# Antibody Fv edits against a YdhG-like protein

A lysine on a target loop, met by acidic side chains from both antibody chains, marks this site on a YdhG-like domain-containing protein from Bacillales. All structures and binding outcomes here are computed, with no affinity experiments behind them.

Target sequence: MLDIFTDTTGYEAKMWGPSIIGFGSYHYKYKTGHEGDAPLVGFSPRKAKISLYLMLDESVREELLPKLGKHTSGKTCVYINKLEDIDIEVLKALINQSIKFLKETYPD

Starting Fv: VH: QVQLQQSGAELVKPGASVKLSCKASGYDFTISELQWVKQRPGQGLEWIGEIIVDNGFTNYNQKFKGKATLTVDTSSSTAYMQLSSLTSEDSAVYYCANELNRMEYWGQGTTLTVSS VL: DVVMTQTPLSLPVSLGDQASISCRSSQSVSRGNLNNYFHWYLQKPGQSPKLLIYKVSNRASGVPDRFSGSGSGTDFTLKISRVEAEDLGVYFCSQDLFHLQTFGGGTKLEIK

Modelled complex:
């Protein structure tokens, strides 16, 4: 997982809090004055699952996510049990699309 | 079946605190991103905030920072919202909600009455 | 906050009429072609709110095809082609761009 994200993104892995391994960063700021930084993409390894932190546009969710393999999607995260359940090339495509989406949304 | 079961109605005095619960069943609680919503009679819906169970991250509506605190207990599959320094403006129905595979699941709501 | 303004606040109809509800956001909730973070909810009397339309135009599971949503950016519309008794209640628009959700004030759909 770590190598897949490192090689796909070209970013060095960084810890974001106690559990998130993140790659790249972007800054968000709302009109209310709320602002912060977040990783472009990331994952969190757990005992029985892996949480994927991917920001996906609707076309990507409709066309690519169903091809990933066994997963459950929440509102913002994608959860897989193990790497062997998924197609690694689809995962790489999802990572790249998430970065593209975020760079288009938060151009700096 | 996916269910969110909320705690029963609460009657509390101004200035007190209350802790409302939302118990999940029928799915793996650790994949939850729990949303909390306030509804006063005739005033529509206000989003309070969310908690991602996997990492404990919270995101609050600015209006509820300092008022609401979202927590989870994974051993009991339960999310909590504590409301502090209660006033009559906190009297409302409070909902919890979650989304799984594009399906939204809502709790039945908890009525909070703050009365002197 | 992103303010969501619904019109009308009350919409009396006869059964079988077409109904139209508008919602305007104070800033764009669209990001690109299909990235619209705009949704419609229905709350029937005595019930929790339920997702009706997600991402502007996608009907939630079990929602009849007489419901349709449209719009982009800041201006959005919900249409009901033929109102039935089960459609009565309060309709809320909502946005959740950047995970900060806000709701419109609601539109009560009621029988004349």
């Amino acid at each position: 997982m770590l190598d897949i994200f490192t090689d796909t993104t070209g970013y060095e892995a960084k810890m974001w809090g106690p559990s998130i391994i993140g790659f790249g960063s972007y800054h968000y700021k709302y009109k209310t004055g709320h602002e912060g930084d977040a990783p472009l993409v990331g994952f969190s390894p757990r005992k029985a699952k892996i949480s994927l932190y991917l920001m996906l546009d609707e076309s990507v969710r409709e066309e690519l996510l169903p091809k990933l393999g066994k997963h459950t999607s929440g509102k913002t995260c994608v959860y897989i049990n193990k790497l062997e359940d998924i197609d690694i090339e689809v995962l790489k495509a999802l990572i790249n699309q998430s970065i593209k989406f975020l760079k288009e949304t938060y151009p700096d | 079946q996916v269910q969110l079961q909320q705690s029963g109605a609460e009657l509390v005095k101004p200035g007190a605190s209350v802790k409302l619960s939302c118990k999940a069943s029928g799915y793996d609680f650790t994949i939850s991103e729990l949303q909390w919503v306030k509804q006063r009679p005739g005033q529509g819906l206000e989003w309070i905030g969310e908690i991602i169970v996997d990492n404990g991250f919270t995101n609050y509506n600015q209006k509820f920072k300092g008022k609401a605190t979202l927590t989870v207990d994974t051993s009991s599959s339960t999310a909590y919202m504590q409301l502090s320094s209660l006033t009559s403006e906190d009297s409302a129905v409070y909902y919890c909600a979650n989304e799984l595979n594009r399906m939204e699941y809502w709790g039945q709501g908890t009525t909070l009455t703050v009365s002197s | 906050d992103v303010v969501m303004t619904q019109t009308p606040l009350s919409l009396p109809v006869s059964l079988g009429d077409q109904a139209s509800i508008s919602c305007r956001s104070s800033q764009s909730v669209s990001r690109g072609n299909l990235n619209n973070y705009f949704h419609w909810y229905l709350q029937k009397p005595g019930q929790s709110p339920k997702l009706l339309i997600y991402k502007v135009s996608n009907r939630a599971s079990g929602v009849p095809d007489r419901f349709s949503g449209s719009g982009s950016g800041t201006d959005f519309t919900l249409k009901i082609s033929r109102v039935e008794a089960e459609d009565l209640g309060v309709y809320f628009c909502s946005q959740d761009l950047f995970h900060l959700q806000t709701f419109g004030g609601g539109t009560k759909l009621e029988i004349k």

HC and LC mark the antibody's heavy and light chains, each numbered sequentially; unmarked residues belong to the target. Each trial edits the baseline, the best design so far.

## Trial 1: HC Glu33Asn, LC Tyr37Glu/Phe98Ile/Leu100His

HC Glu33 hydrogen-bonds to Thr76, while LC Tyr37, Phe98 and Leu100 rest against Phe101, Tyr30 and Tyr106 between them. Predicted binding is sharply reduced. No reliable pose emerges; placing polar groups against these aromatic rings may be costly.

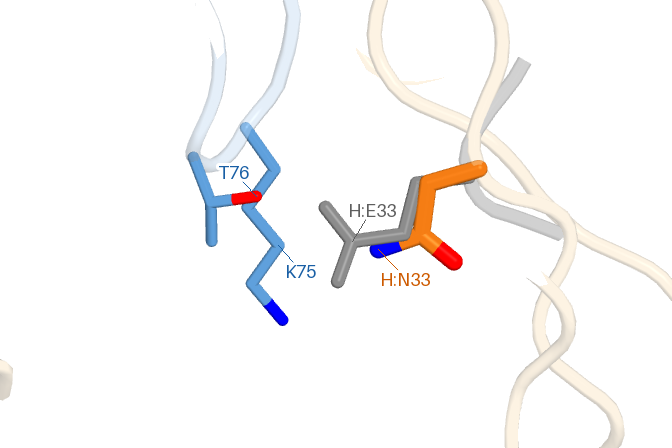
HC Glu33Asn overlaid on the earlier pose near Lys75 and Thr76, with the old side chain gray, the new orange and target residues blue. The close-ups each come from a single predicted structure, whose polar contacts are dashed; the discussion ignores those that don't recur across predictions.

## Trial 2: HC Phe57Glu, LC Arg31His

HC Phe57 (CDR-H2) has no lasting contact, and LC Arg31 (CDR-L1) touches Thr105. The pair is predicted to diminish binding. The histidine meets Tyr30 and Tyr106, but the glutamate finds no partner, and weakened CDR-H2 bonding to Lys49 and Tyr53 may explain the decline.

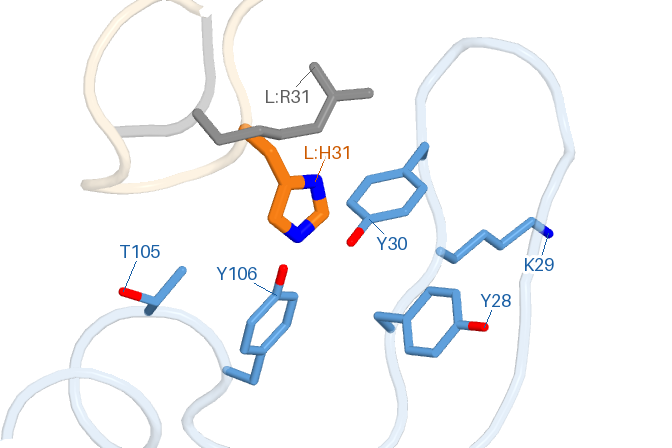
LC Arg31His near Tyr30, Thr105 and Tyr106, with the old binder overlaid on the new pose.

## Trial 3: HC Ile31Glu, LC Arg31Leu

HC Ile31 (CDR-H1) lies against Lys49, Thr72 and Tyr79; LC Arg31 touches Thr105. Predicted binding is essentially unchanged, so the baseline stays. The glutamate pairs with Lys49 and the leucine adds Phe101, but HC Thr30 and Asp54 lose bonds to Lys49, perhaps cancelling the gain.

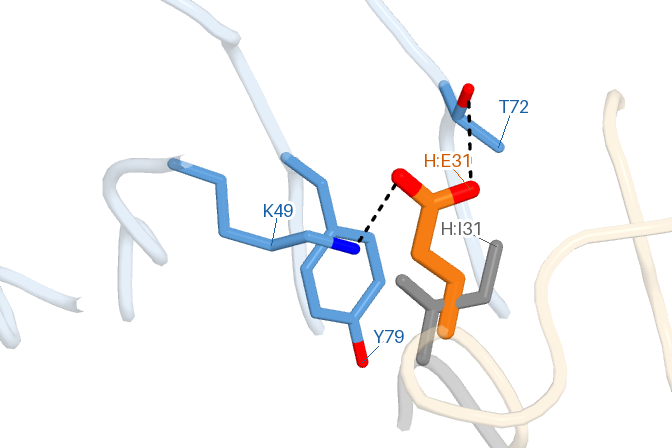
HC Ile31Glu beside Lys49, Thr72 and Tyr79.

## Trial 4: HC Arg102Lys, LC Arg31Tyr/Tyr54Ile

HC Arg102 (CDR-H3) pairs with Glu58, which the framework's LC Tyr54 grazes, and LC Arg31 touches Thr105. These edits are predicted to diminish binding greatly. Without a dependable pose, the cause is unclear.

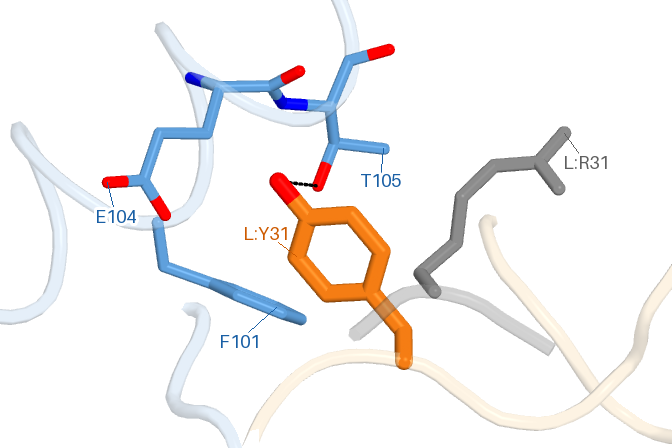
LC Arg31Tyr beside Phe101, Glu104 and Thr105.

## Trial 5: HC Ile31Glu/Asn55Ile, LC Asn36Arg

HC Ile31 contacts Lys49, Thr72 and Tyr79, HC Asn55 (CDR-H2) hydrogen-bonds to Tyr53, and LC Asn36 (CDR-L1) is free. Predicted binding is improved, and all three edits enter the baseline. The glutamate pairs with Lys49, the isoleucine packs against Tyr53 and Cys77, and the arginine pairs with Asp57. Matched charges and nonpolar burial probably share the credit.

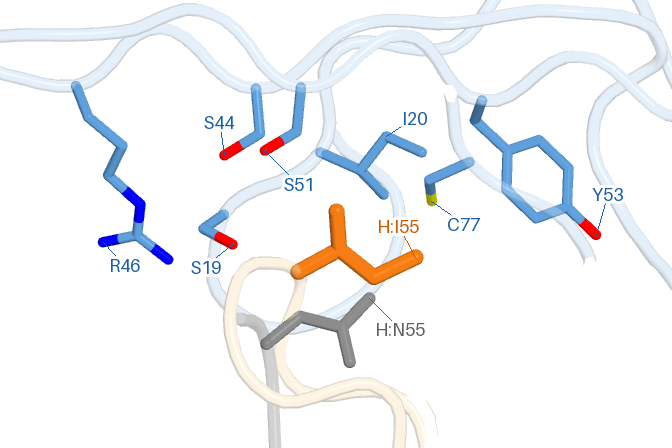
HC Asn55Ile among Ser19, Ile20, Tyr53 and Cys77.

## Trial 6: HC Asp28Tyr/Asn101Leu, LC Asp96Lys/Leu97Val

HC Asp28 pairs with Lys49, and HC Asn101 (CDR-H3) hydrogen-bonds to Ser73. In CDR-L3, LC Asp96 pairs with Lys75 and LC Leu97 touches Tyr30. Predicted binding is severely reduced, leaving no trustworthy pose. Removing polar anchors while setting a lysine against Lys75 is a plausible cause.

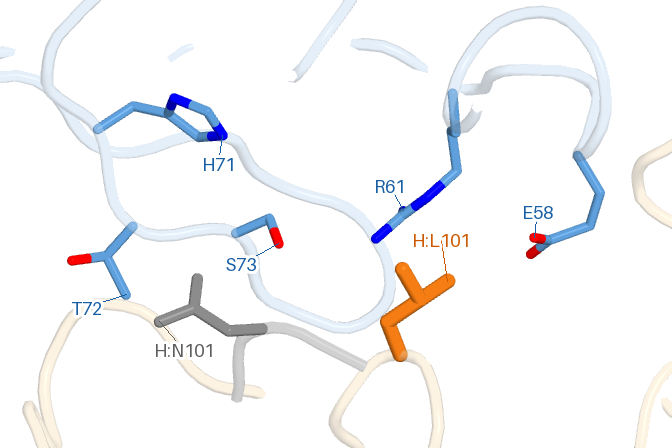
HC Asn101Leu overlaid on the earlier pose near Thr72 and Ser73.

## Trial 7: HC Phe57Met, LC Arg36Lys/Leu97Phe

HC Phe57 now covers Trp16, Ile20 and Tyr53, LC Arg36 pairs with Asp57, and LC Leu97 touches Tyr30. Predicted binding barely moves, and the baseline stands. The methionine keeps only Tyr53, the lysine switches to Glu62, and the phenylalanine reaches Phe101 and Thr105, apparently an even trade.

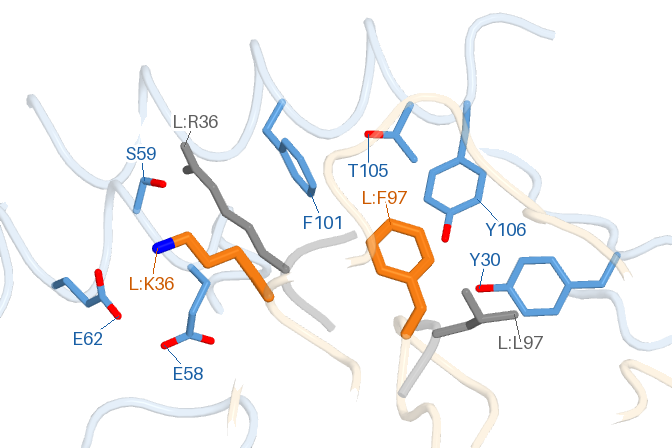
LC Arg36Lys/Leu97Phe near Tyr30, Glu58, Glu62 and Phe101.

## Trial 8: HC Asp28Leu/Arg102Ile

HC Asp28 and Arg102 form salt bridges with Lys49 and Glu58, respectively. Replacing them is predicted to diminish binding. Neither new residue holds a contact, probably because aliphatic side chains offer little to these charged partners.

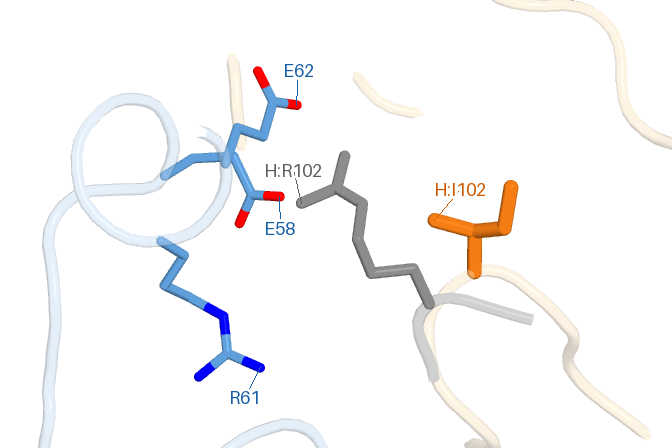
HC Arg102Ile near Glu58, Arg61 and Glu62.

## Trial 9: HC Asp54Ser, LC Asn33Ser

HC Asp54 (CDR-H2) pairs with Arg46 and hydrogen-bonds to Ser51; LC Asn33 (CDR-L1) brushes Asp57. The edits are predicted to boost binding and are carried forward. HC Ser54 keeps Ser51 and bonds through its backbone to Ser19 and Ser44, while LC Ser33 is free. A smaller side chain may seat CDR-H2 better, outweighing the lost salt bridge.

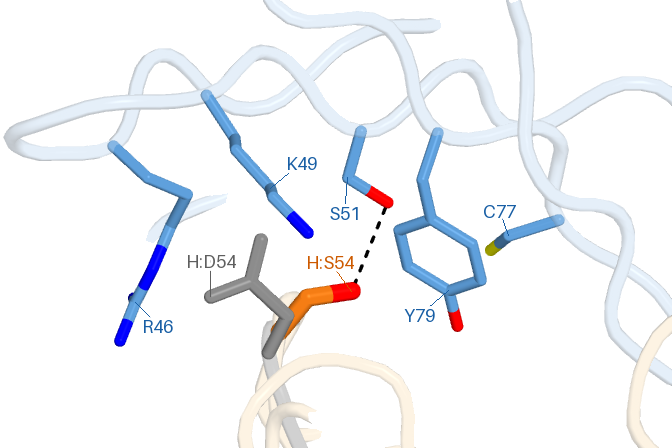
HC Asp54Ser beside Arg46, Lys49 and Ser51.

## Trial 10: HC Glu31Val/Glu99Ser, LC Arg36Ser/His99Asn

HC Glu31 pairs with Lys49, HC Glu99 (CDR-H3) lies against Lys75, and LC Arg36 currently lacks a partner. LC His99 (CDR-L3) engages Tyr26, Tyr28, His34 and Met55. Predicted binding is much reduced. The valine retains packing but no salt bridge, HC Ser99 only skims Lys75, and neither new LC residue engages, so the losses probably accumulate.

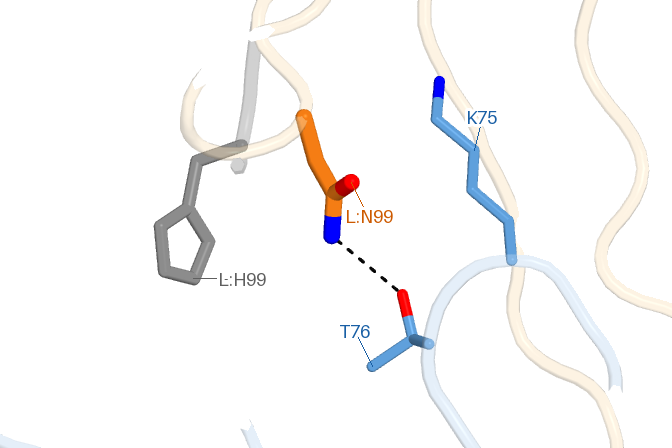
LC His99Asn near Lys75 and Thr76, with the old binder overlaid on the new pose.

## Trial 11: LC Tyr37His/His99Thr/Leu100Gln

LC Tyr37 (CDR-L1) grazes Asp57 and Phe101, LC His99 bonds to Tyr26 and packs against Tyr28, and LC Leu100 covers Tyr30 and His34. The set is predicted to diminish binding steeply. The threonine bonds to Tyr30, but the others scarcely reach the target, suggesting that this aromatic patch needs more packing than they supply.

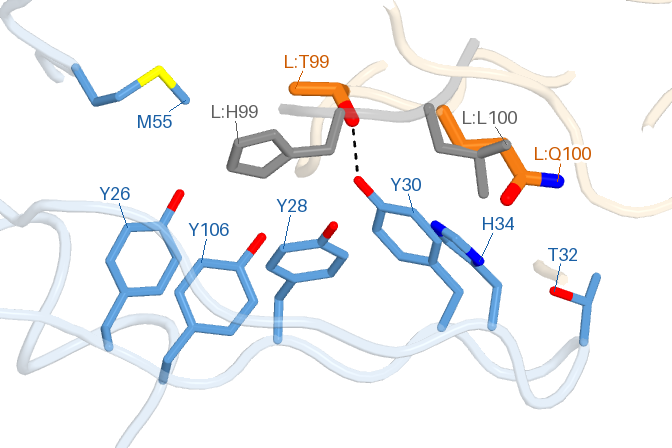
LC His99Thr/Leu100Gln among Tyr26, Tyr28, Tyr30 and His34.

## Trial 12: HC Thr30Glu/Met103Ser, LC Lys55Pro/Phe98Ile

HC Thr30 (CDR-H1) skims Arg46, and HC Met103 (CDR-H3) is free. LC Lys55 (CDR-L2) pairs with Glu62, and LC Phe98 (CDR-L3) contacts Tyr30, Met55 and Phe101. Predicted binding is improved, making this the baseline. The glutamate pairs with Arg46 and the isoleucine adds Tyr106, both plausible contributors. The proline touches Glu58, and the serine stays unengaged.

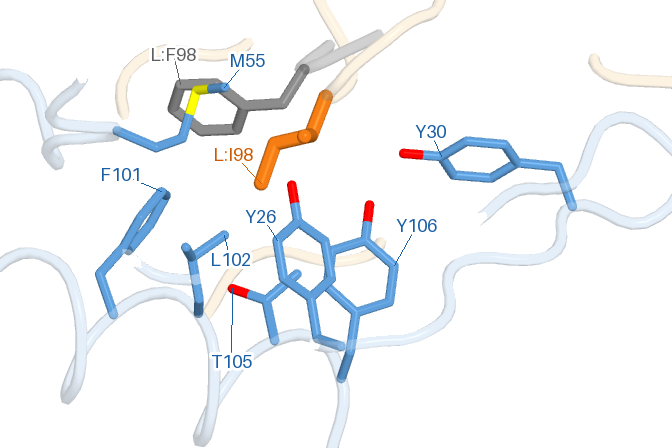
LC Phe98Ile among Tyr30, Met55, Phe101 and Tyr106.

## Trial 13: HC Ile55Phe, LC Leu97Ile

HC Ile55 sits against Ile20, Tyr53 and Cys77, and LC Leu97 against Tyr30. Predicted binding is reduced. Both replacements keep those contacts, and the ring adds Ser44 and Ser51. However, HC Phe57 loses Trp16, Pro39 and Tyr53, possibly crowded by its larger neighbor.

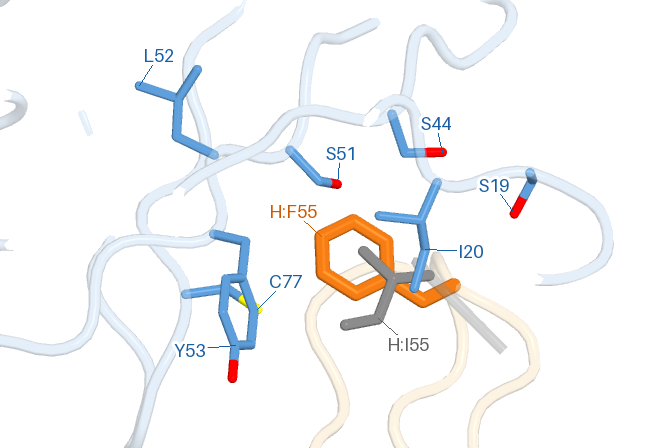
HC Ile55Phe among Ile20, Ser44, Ser51, Tyr53 and Cys77.

## Trial 14: HC Asp28Tyr/Gly56Asn, LC Arg36Tyr/Ile98Ala

HC Asp28 pairs with Lys49, and HC Gly56 brushes Pro18 and Ser19. LC Arg36 contacts Leu56, Asp57, Glu58 and Phe101, while LC Ile98 packs against Met55, Phe101 and Tyr106. The combination is predicted to diminish binding. HC Tyr28 offers only packing, the asparagine adds nothing, LC Tyr36 disengages, and the alanine keeps only Tyr106, likely leaving a gap.

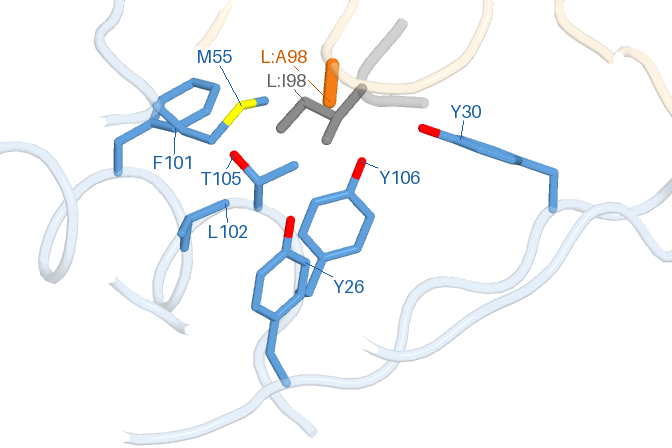
LC Ile98Ala among Tyr30, Met55, Phe101 and Tyr106.

## Trial 15: HC Glu30Thr/Glu31Ile, LC Ile98Leu

HC Glu30 and Glu31 pair with Arg46 and Lys49, and LC Ile98 lies among Met55, Phe101 and Tyr106. Here predicted binding is reduced. The leucine preserves the isoleucine's contacts, so the likelier cause is the loss of both salt bridges, along with that of HC Asp28.

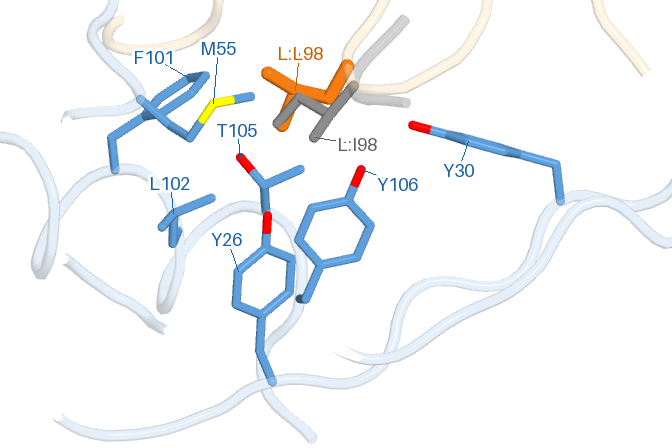
LC Ile98Leu among Tyr30, Met55, Phe101 and Tyr106.

## Trial 16: HC Ser54Asp/Asn101Asp, LC Arg31Lys

HC Ser54 bonds to Ser19, Ser44, Arg46 and Ser51, HC Asn101 bonds to Ser73, and LC Arg31 touches Glu104. Predicted binding is heavily reduced. HC Asp54 regains the Arg46 salt bridge but loses Ser19 and Ser44, and the lysine disengages. HC Asp101 keeps the asparagine's contacts, though burying its charge may carry a cost.

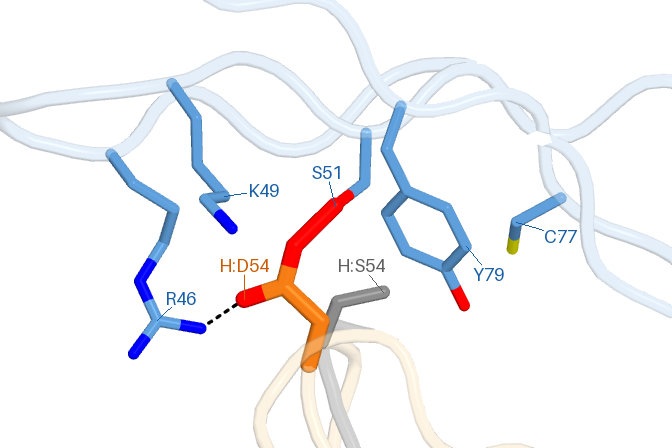
HC Ser54Asp beside Arg46, Lys49 and Ser51.

## Trial 17: HC Glu31Ile/Ser54Asp

HC Glu31 bonds to Lys49 and Thr72, and HC Ser54 to Ser19, Ser44, Arg46 and Ser51. Restoring the starting residues is predicted to diminish binding. The isoleucine only packs, and the aspartate pairs with Arg46 while HC Ile55 and Phe57 shed contacts, again suggesting that serine seats this loop better.

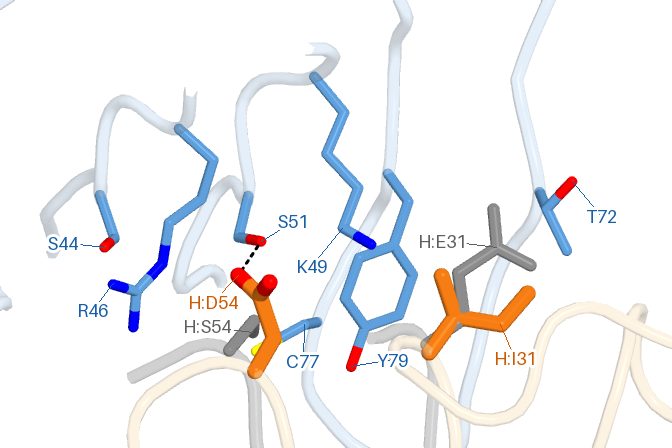
HC Glu31Ile/Ser54Asp near Arg46, Lys49, Ser51 and Thr72.

## The resulting design

The best design comes from trial 12 and carries HC Thr30Glu/Ile31Glu/Asp54Ser/Asn55Ile/Met103Ser and LC Asn33Ser/Asn36Arg/Lys55Pro/Phe98Ile. Its interface is confidently modelled, and predicted binding is greatly improved over the start.

Final Fv: VH: QVQLQQSGAELVKPGASVKLSCKASGYDFEESELQWVKQRPGQGLEWIGEIIVSIGFTNYNQKFKGKATLTVDTSSSTAYMQLSSLTSEDSAVYYCANELNRSEYWGQGTTLTVSS VL: DVVMTQTPLSLPVSLGDQASISCRSSQSVSRGSLNRYFHWYLQKPGQSPKLLIYPVSNRASGVPDRFSGSGSGTDFTLKISRVEAEDLGVYFCSQDLIHLQTFGGGTKLEIK

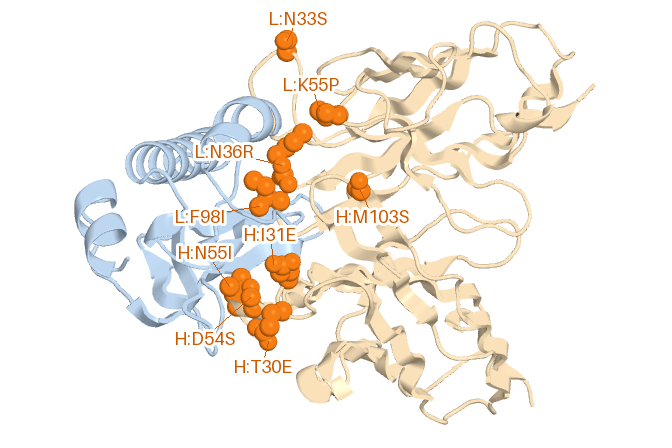
The final complex, with the target pale blue, the binder pale orange and side chains that differ from the start as orange spheres.

## What the target wants

Because edits came in groups, single-position preferences are inferences. The predictions favor acidic residues at HC 28, 30 and 31 facing Arg46 and Lys49, and at HC 33, HC 99 and LC 96 around the Lys75 loop. They favor HC Asn101 against Ser73, and arginines at HC 102 and LC 36 toward the acidic stretch from Asp57 to Glu62.

In CDR-H2 they favor a small serine at 54, isoleucine at 55 and a nonpolar residue at 57 over the patch containing Tyr53. In CDR-L3 they favor hydrophobic residues at 97, 98 and 100, with histidine at 99, against the tyrosines, Met55 and Phe101.

The predictions disfavor neutralizing the charged anchors, placing a positive charge beside Lys75, adding bulk at HC 55, and trading CDR-L3 packing for small or polar side chains.